User: The target is a nucleotidyltransferase domain-containing protein.

Target sequence: MDQQTLLSDTPKNLIEKYRKVLKANNVAFDKMIVFGSFAKKTQHMASDLDVCVVSKEFGKDAFAEMIMLAKYAAQVDSLIEPHPYSPQDLADKWDPLAHEIRIHGIIIQ

Starting minibinder sequence: MSKKDKEKIKKELKKLIKELRKDEEKPYDEFDIPGEVVKKAIELMKEVGEVDEEIANEIVEDVLEDFGFPPQFIELAYRLIRVLLKSQ

Computed backbone of the complex, before any changes:
């Protein structure tokens, strides 16, 4: 029996809403990948929804990119935790988070 | 880092948050605050000569909690600290 969470909607619906907010604000991205506890089915009541946002435009200023994505995520659900990645950075075998995303991530286009 | 140095840094960060909230031209006010606080915290820690991720997390978390920022902002700050220190 799945544990109830504090998310305002299903992960799938939240990702769709998040995609629409990013598009409405002209944020270019290629795909979104759910990872972390929701992808591994280990989530608990307070778990964040970890979302990797892949864009060829990311990787230039990760600090600013994170803040921008967090601002838009909060319009949908403040428990969405976005992570900006370029395709090149996602392929980096020395980045443990990128490795987790590649192994356990669930791609939602 | 000494307790006295931590308190000095926290005091400066609290002053920064108060200044940021007074800026009437800032429509993105609350989500920009963790980033500004993290940048200033690392700058002040460099001045003291001790930059450590766990100490930075402690200092920034305490300050943001004192101003009532919810956990999601604190989690954002942790990630921003990691990014800033990794780029060093």
């Amino acid at each position: 029996m799945d544990q109830q969470t504090l998310l305002s909607d299903t992960p799938k619906n939240l990702i769709e809403k998040y995609r629409k907010v990013l598009k409405a604000n002209n944020v270019a991205f290629d795909k979104m990948i759910v990872f972390g506890s929701f992808a591994k089915k280990t989530q608990h009541m307070a778990s964040d929804l970890d979302v990797c946002v892949v864009s060829k435009e990311f990787g230039k200023d990760a600090f600013a990119e994170m803040i921008m994505l967090a601002k838009y995520a909060a319009q949908v659900d403040s428990l969405i935790e976005p992570h900006p990645y370029s395709p090149q950075d996602l392929a980096d075998k020395w980045d443990p988070l990128a490795h987790e995303i590649r192994i356990h991530g669930i791609i939602i286009q | 880092m000494s307790k006295k140095d931590k308190e000095k840094i926290k005091k400066e960060l609290k002053k920064l948050i108060k200044e940021l909230r007074k800026d009437e031209e800032k429509p993105y006010d609350e989500f920009d605050i963790p980033g500004e606080v993290v940048k200033k915290a690392i700058e002040l820690m460099k001045e003291v000569g001790e930059v450590d991720e766990e100490i930075a997390n402690e200092i920034v978390e305490d300050v943001l909690e004192d101003f009532g920022f919810p956990p999601q902002f604190i989690e954002l700050a942790y990630r921003l600290i990691r990014v800033l220190l990794k780029s060093q």

Advisor: All structures and outcomes here are computed predictions, untested by experiment.

User: The first trial is Y28Q/F31Q. The binder's Y28, in a loop, has no steady target contact, while F31 in helix 2 rests against the target's A70, K71 and A74. Is this pair predicted to strengthen binding?

Advisor: No, predicted binding stays about the same. Q31 still touches K71 and A74 but loses A70, which suggests that an aromatic ring is not essential here. The starting design remains the template, the best design so far, on which new swaps are made.

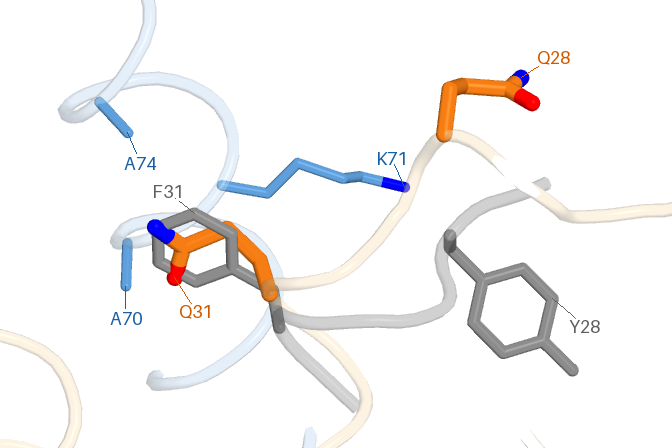
Y28Q/F31Q is shown with the target's A70, K71 and A74, with old side chains gray, new ones orange and target residues blue. These views use one predicted model apiece and draw its polar contacts as dashes; the description keeps to bonds found in a majority of the models.

User: In binder helix 4, L76 touches the target's A70, and L84 its F63. Is L76I/L84R predicted to bind worse than the template?

Advisor: Yes, far worse. The variant cannot be placed reliably on the target, so its contacts are unknown. A charge beside F63 or a differently branched side chain near A70 could disrupt nonpolar packing, and either swap may be responsible.

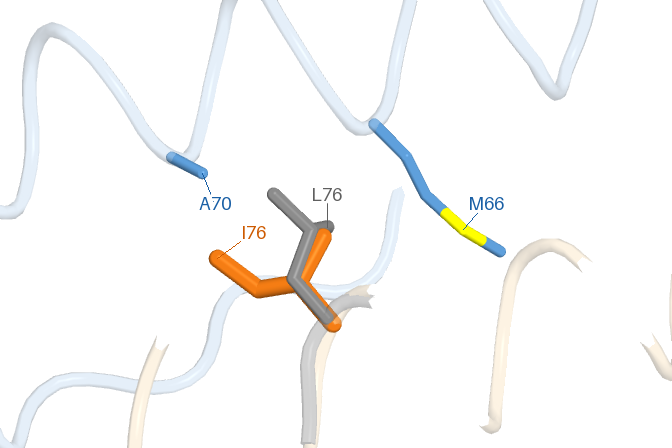
L76I is overlaid on the earlier design's pose, with the target's M66 and A70.

User: Y28F changes only the binder's loop tyrosine, which has no lasting target contact. Does it do anything to predicted binding?

Advisor: Not really, it's neutral. F28 makes no steady contact either, so the tyrosine hydroxyl seems dispensable. The template is unchanged.

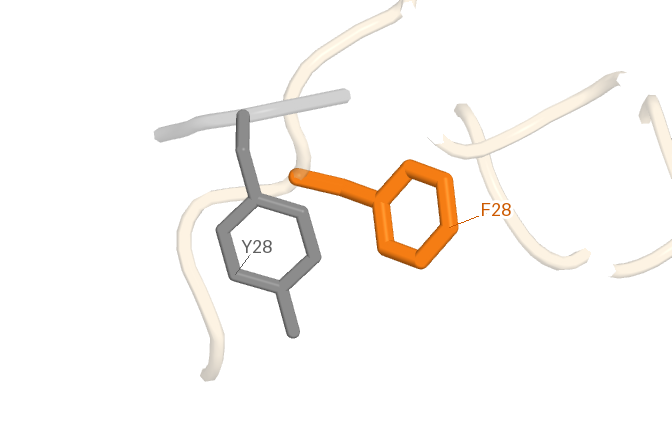
Y28F is shown with the old binder overlaid on the new pose and no target residue near enough to draw.

User: The binder's D23, in a loop, has no steady contact, while E75 in helix 4 lies near the target's acidic D48 and E81. If the binder carried D23S/E75K, would its predicted binding get stronger?

Advisor: Yes, much stronger in the prediction, and this becomes the template. K75 lies against D48 and forms a salt bridge with it, while S23 has no steady contact. Elsewhere, binder L76 gains contact with target M66, and binder D32 loses its salt bridge to target K71. Turning charge repulsion into attraction is the likely explanation, though neither swap is tested alone.

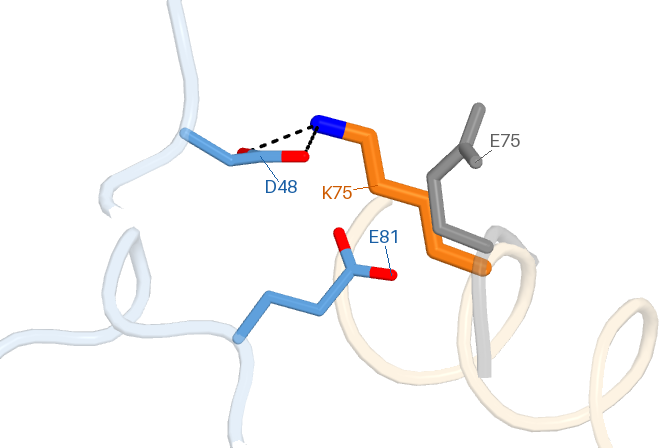
E75K is shown with the target's D48 and E81.

User: E54, in binder helix 3, does not engage the target. Evaluate E54D: is it a better, worse or equivalent binder in the prediction?

Advisor: Equivalent. D54 keeps the charge on a shorter side chain and also makes no steady contact, so the interface probably sees little difference. The swap is not kept.

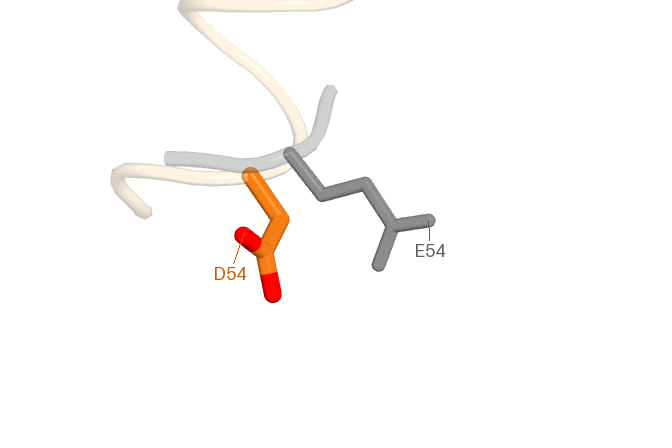
E54D is shown with no target residue in drawing range.

User: In binder helix 4, L80 nestles against the target's F63, M66 and I67, and L84 also meets F63. Say we engineered in L80I/L84K. Gain, loss or no real change in predicted binding?

Advisor: A large loss, with no dependable bound arrangement to inspect. Isoleucine branches closer to the backbone than leucine, and lysine brings a charge to a nonpolar patch. Either could spoil the fit.

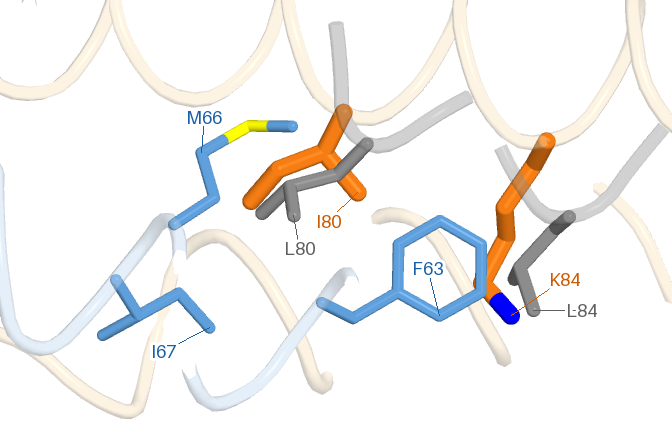
L80I/L84K is shown with the target's F63, M66 and I67.

User: K39, in binder helix 2, leans on the target's F63, part of the patch that L80 touches. Does K39I/L80V strengthen predicted binding?

Advisor: No, predicted binding gets far weaker, and the binder's placement is too uncertain to give contacts. Valine may be too short to fill leucine's space, although this trial cannot separate that from the effect of K39I.

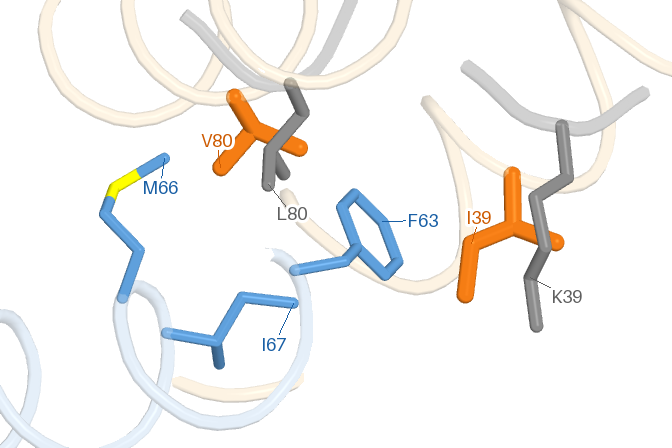
K39I/L80V is shown with the target's F63, M66 and I67.

User: F73 sits in binder helix 4 without a steady target contact. Is the F73H variant expected to bind worse than the template?

Advisor: No, they're predicted to be comparable. H73 has no steady contact either. The salt bridge from binder D32 to target K71 returns, but apparently adds too little to matter, and the template keeps F73.

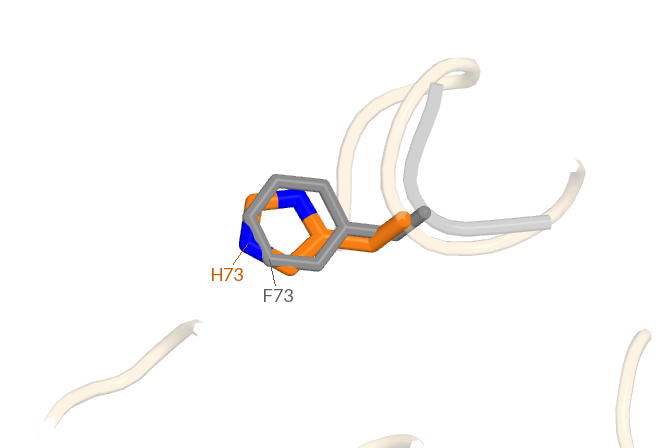
F73H is shown with no target residue close enough to draw.

User: The binder's F31 touches the target's A70, K71 and A74, and L80 covers its F63, M66 and I67. Does F31Y/L80S do anything to computed binding?

Advisor: Yes, it weakens computed binding greatly. Y31 loses A70, and S80 reaches only F63. Binder R79 also loses contact with target H83, although the D32 bridge to K71 returns and binder V83 picks up target A62. A small polar serine probably leaves the nonpolar patch poorly covered, but F31Y may contribute too.

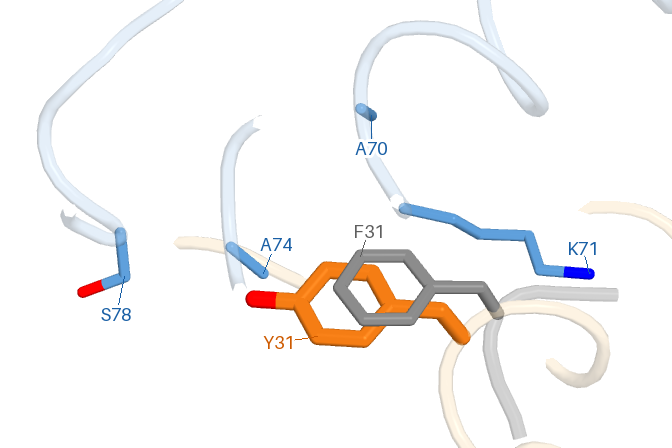
F31Y is shown with the target's A70, K71, A74 and S78.

User: P34, in binder helix 2, has no steady target contact, and L84 rests on the target's F63. With P34A/L84V, would modelled binding get stronger?

Advisor: Yes, modelled binding would get stronger, and both swaps join the template. V84 still touches F63, while A34 has no steady contact. The binder's D32 regains its bridge to target K71, its K75 reaches target E81, and its V83 meets target A62. A smaller nonpolar residue at 84 may let the helix settle better, and alanine may suit helix 2 better than proline, but their shares are unresolved.

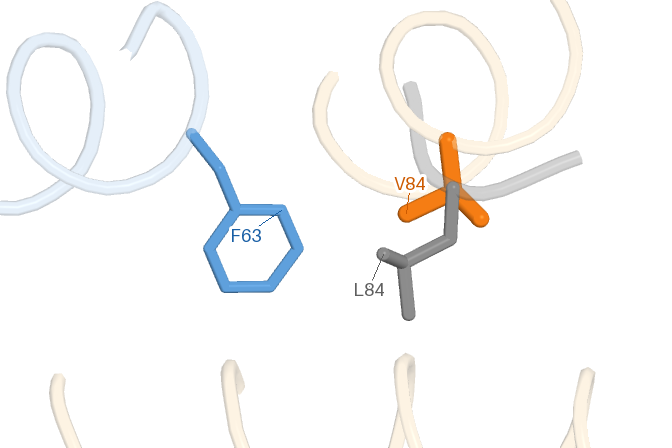
L84V is shown with the target's F63.

User: In binder helix 4, V83 now touches the target's A62, F63 and M66, next to L80 on F63, M66 and I67. Evaluate L80H/V83F: is it predicted to be better, worse or equivalent?

Advisor: A far worse binder by prediction, with no trustworthy placement on the target. Histidine puts a polar ring against a greasy surface, and phenylalanine may be too bulky for valine's space. Either or both could be the cause.

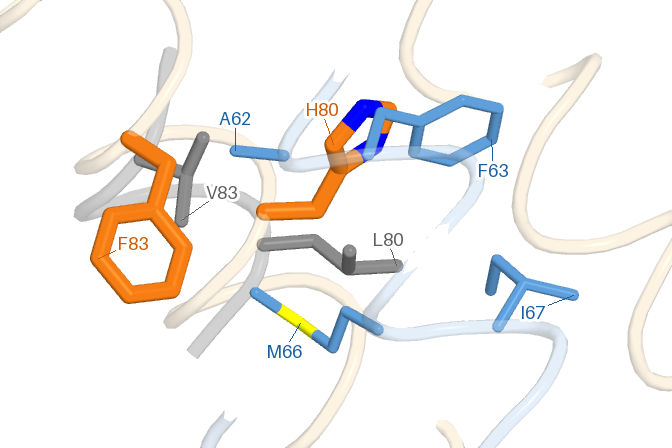
L80H/V83F is shown with the target's A62, F63, M66 and I67.

User: Say we engineered in M45L/L80I. M45, in binder helix 2, has no steady contact, while L80 lies on the target's F63, M66 and I67. Predicted gain, loss or no real change?

Advisor: A large loss. L45 has no steady contact, and I80 touches the same residues as leucine. Around it, however, binder K75, R79 and V83 lose their packing against target E81, M66 and A62, respectively. Isoleucine's shape may shift how helix 4 sits, though an effect of M45L within the binder cannot be excluded.

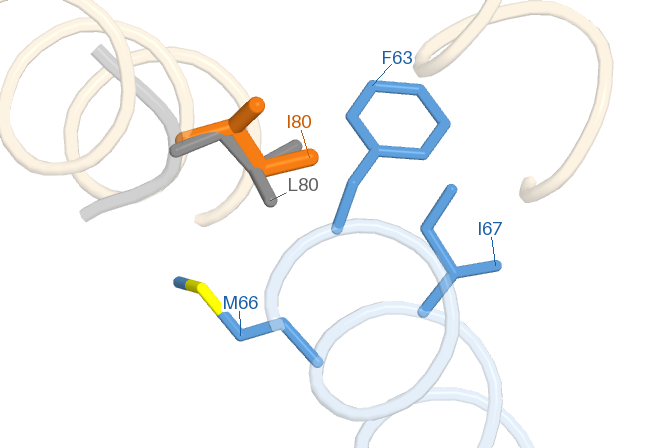
L80I is shown with the target's F63, M66 and I67.

User: The binder's F73 still has no steady target contact. On the template that now carries P34A/L84V, does F73H strengthen predicted binding?

Advisor: Yes, it strengthens predicted binding and is carried forward. H73 itself makes no steady contact, but binder L76 gains target I67, and binder R79 forms a hydrogen bond to target H83. Binder D29 loses a salt bridge to target K71, and K75 slips off target E81. The benefit seems indirect, perhaps a small adjustment of helix 4. The same swap is neutral on the earlier template, so its effect appears to depend on the surrounding sequence.

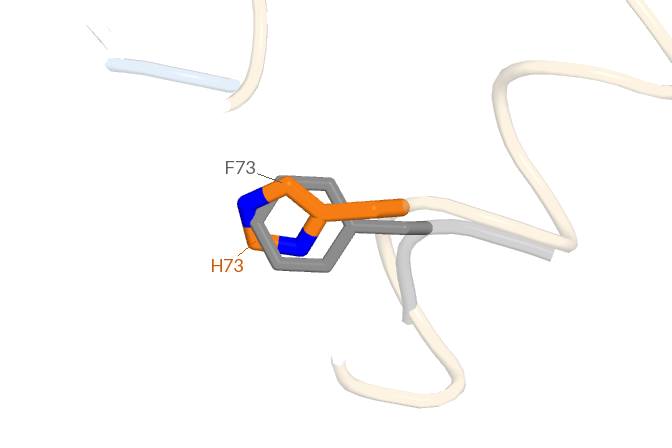
F73H is shown without target residues, as none lies near enough.

User: The binder's K39 lies against the target's F63. Is K39I alone predicted to bind worse than the template?

Advisor: No, they're comparable. I39 also touches F63, suggesting that either isoleucine or the hydrocarbon stretch of lysine can supply this contact. The template keeps K39.

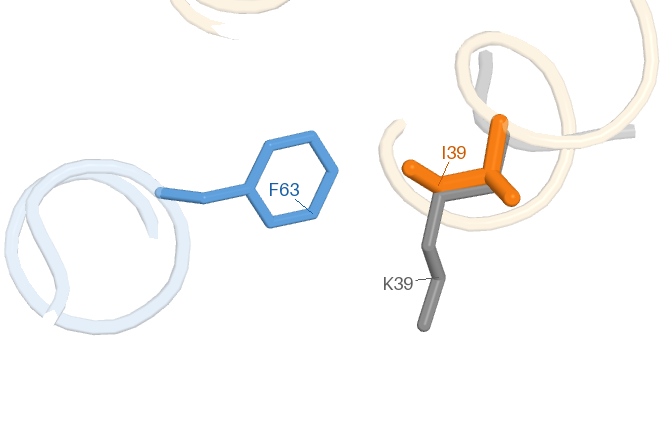
K39I is shown with the target's F63.

User: The binder's L80 spans the target's F63, M66 and I67. Does L80A by itself do anything to predicted binding?

Advisor: Yes, it sharply weakens predicted binding. A80 keeps F63 but no longer reaches M66 or I67. With no accompanying swap, the loss belongs to position 80, most likely because a methyl group cannot fill the space leucine occupies.

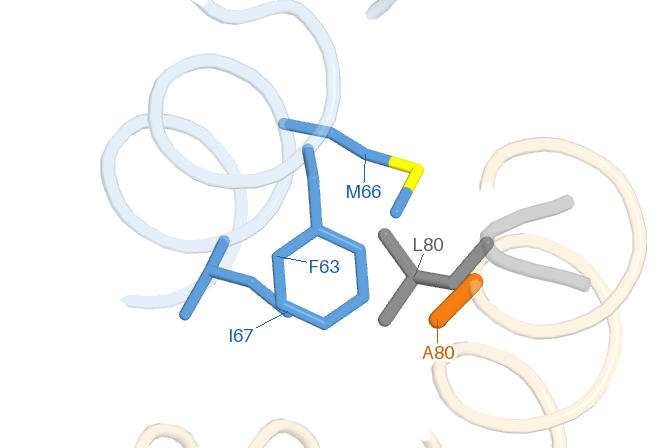
L80A is shown with the target's F63, M66 and I67.

User: The binder's K39 and L80 share the target's F63, and L80 also meets M66 and I67. If the binder carried K39I/L80I, would binding be expected to get stronger?

Advisor: No, it is expected to weaken greatly instead. Both isoleucines keep those contacts, but binder V83 and V84 come away from F63. Since K39I alone is neutral on this template, L80I is the likely cause. Isoleucine matches leucine in size and greasiness, so shape appears to matter too.

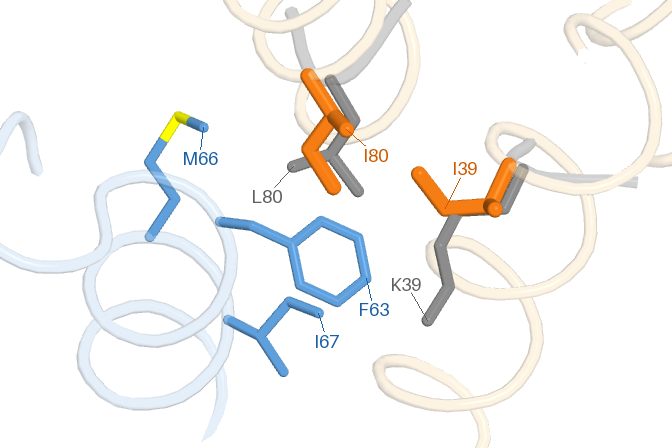
K39I/L80I is shown with the target's F63, M66 and I67.

User: Which design comes out best overall?

Advisor: The template carrying D23S/P34A/F73H/E75K/L84V. It is predicted to bind far better than the start, and its interface is modelled with confidence.

Final sequence: MSKKDKEKIKKELKKLIKELRKSEEKPYDEFDIAGEVVKKAIELMKEVGEVDEEIANEIVEDVLEDFGFPPQHIKLAYRLIRVVLKSQ

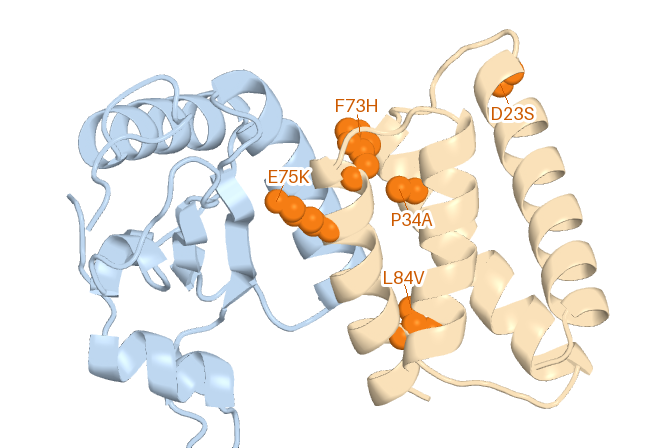
The whole final complex is shown with the target pale blue, the binder pale orange and side chains that differ from the start as orange spheres.

User: What does this target want from a binder?

Advisor: The predictions favor a nonpolar helix face fitted to the target's F63, M66, I67 and A70. Binder L80 is central, flanked by L76, V83 and V84. Position 84 accepts leucine or valine, and position 39 reaches F63 with lysine or isoleucine.

Beside that patch, they favor positive side chains facing the target's acids. Binder K75 pairs with D48, while R79 pairs with E81 and hydrogen bonds to the target's H83 and the backbone of its P82, though R79 is never varied. On the target's A70, K71 and A74, binder F31 seems more replaceable, and D32 supplies a salt bridge to K71 that comes and goes. Residues without direct contact, such as binder H73, can help in some backgrounds.

Above all, the predictions argue against replacing L80: every variant with a smaller, polar or differently branched residue there fares far worse. With less certainty, because these come from paired swaps, they also disfavor an acid at binder position 75, isoleucine at 76, a bulky ring at 83 and a positive charge at 84.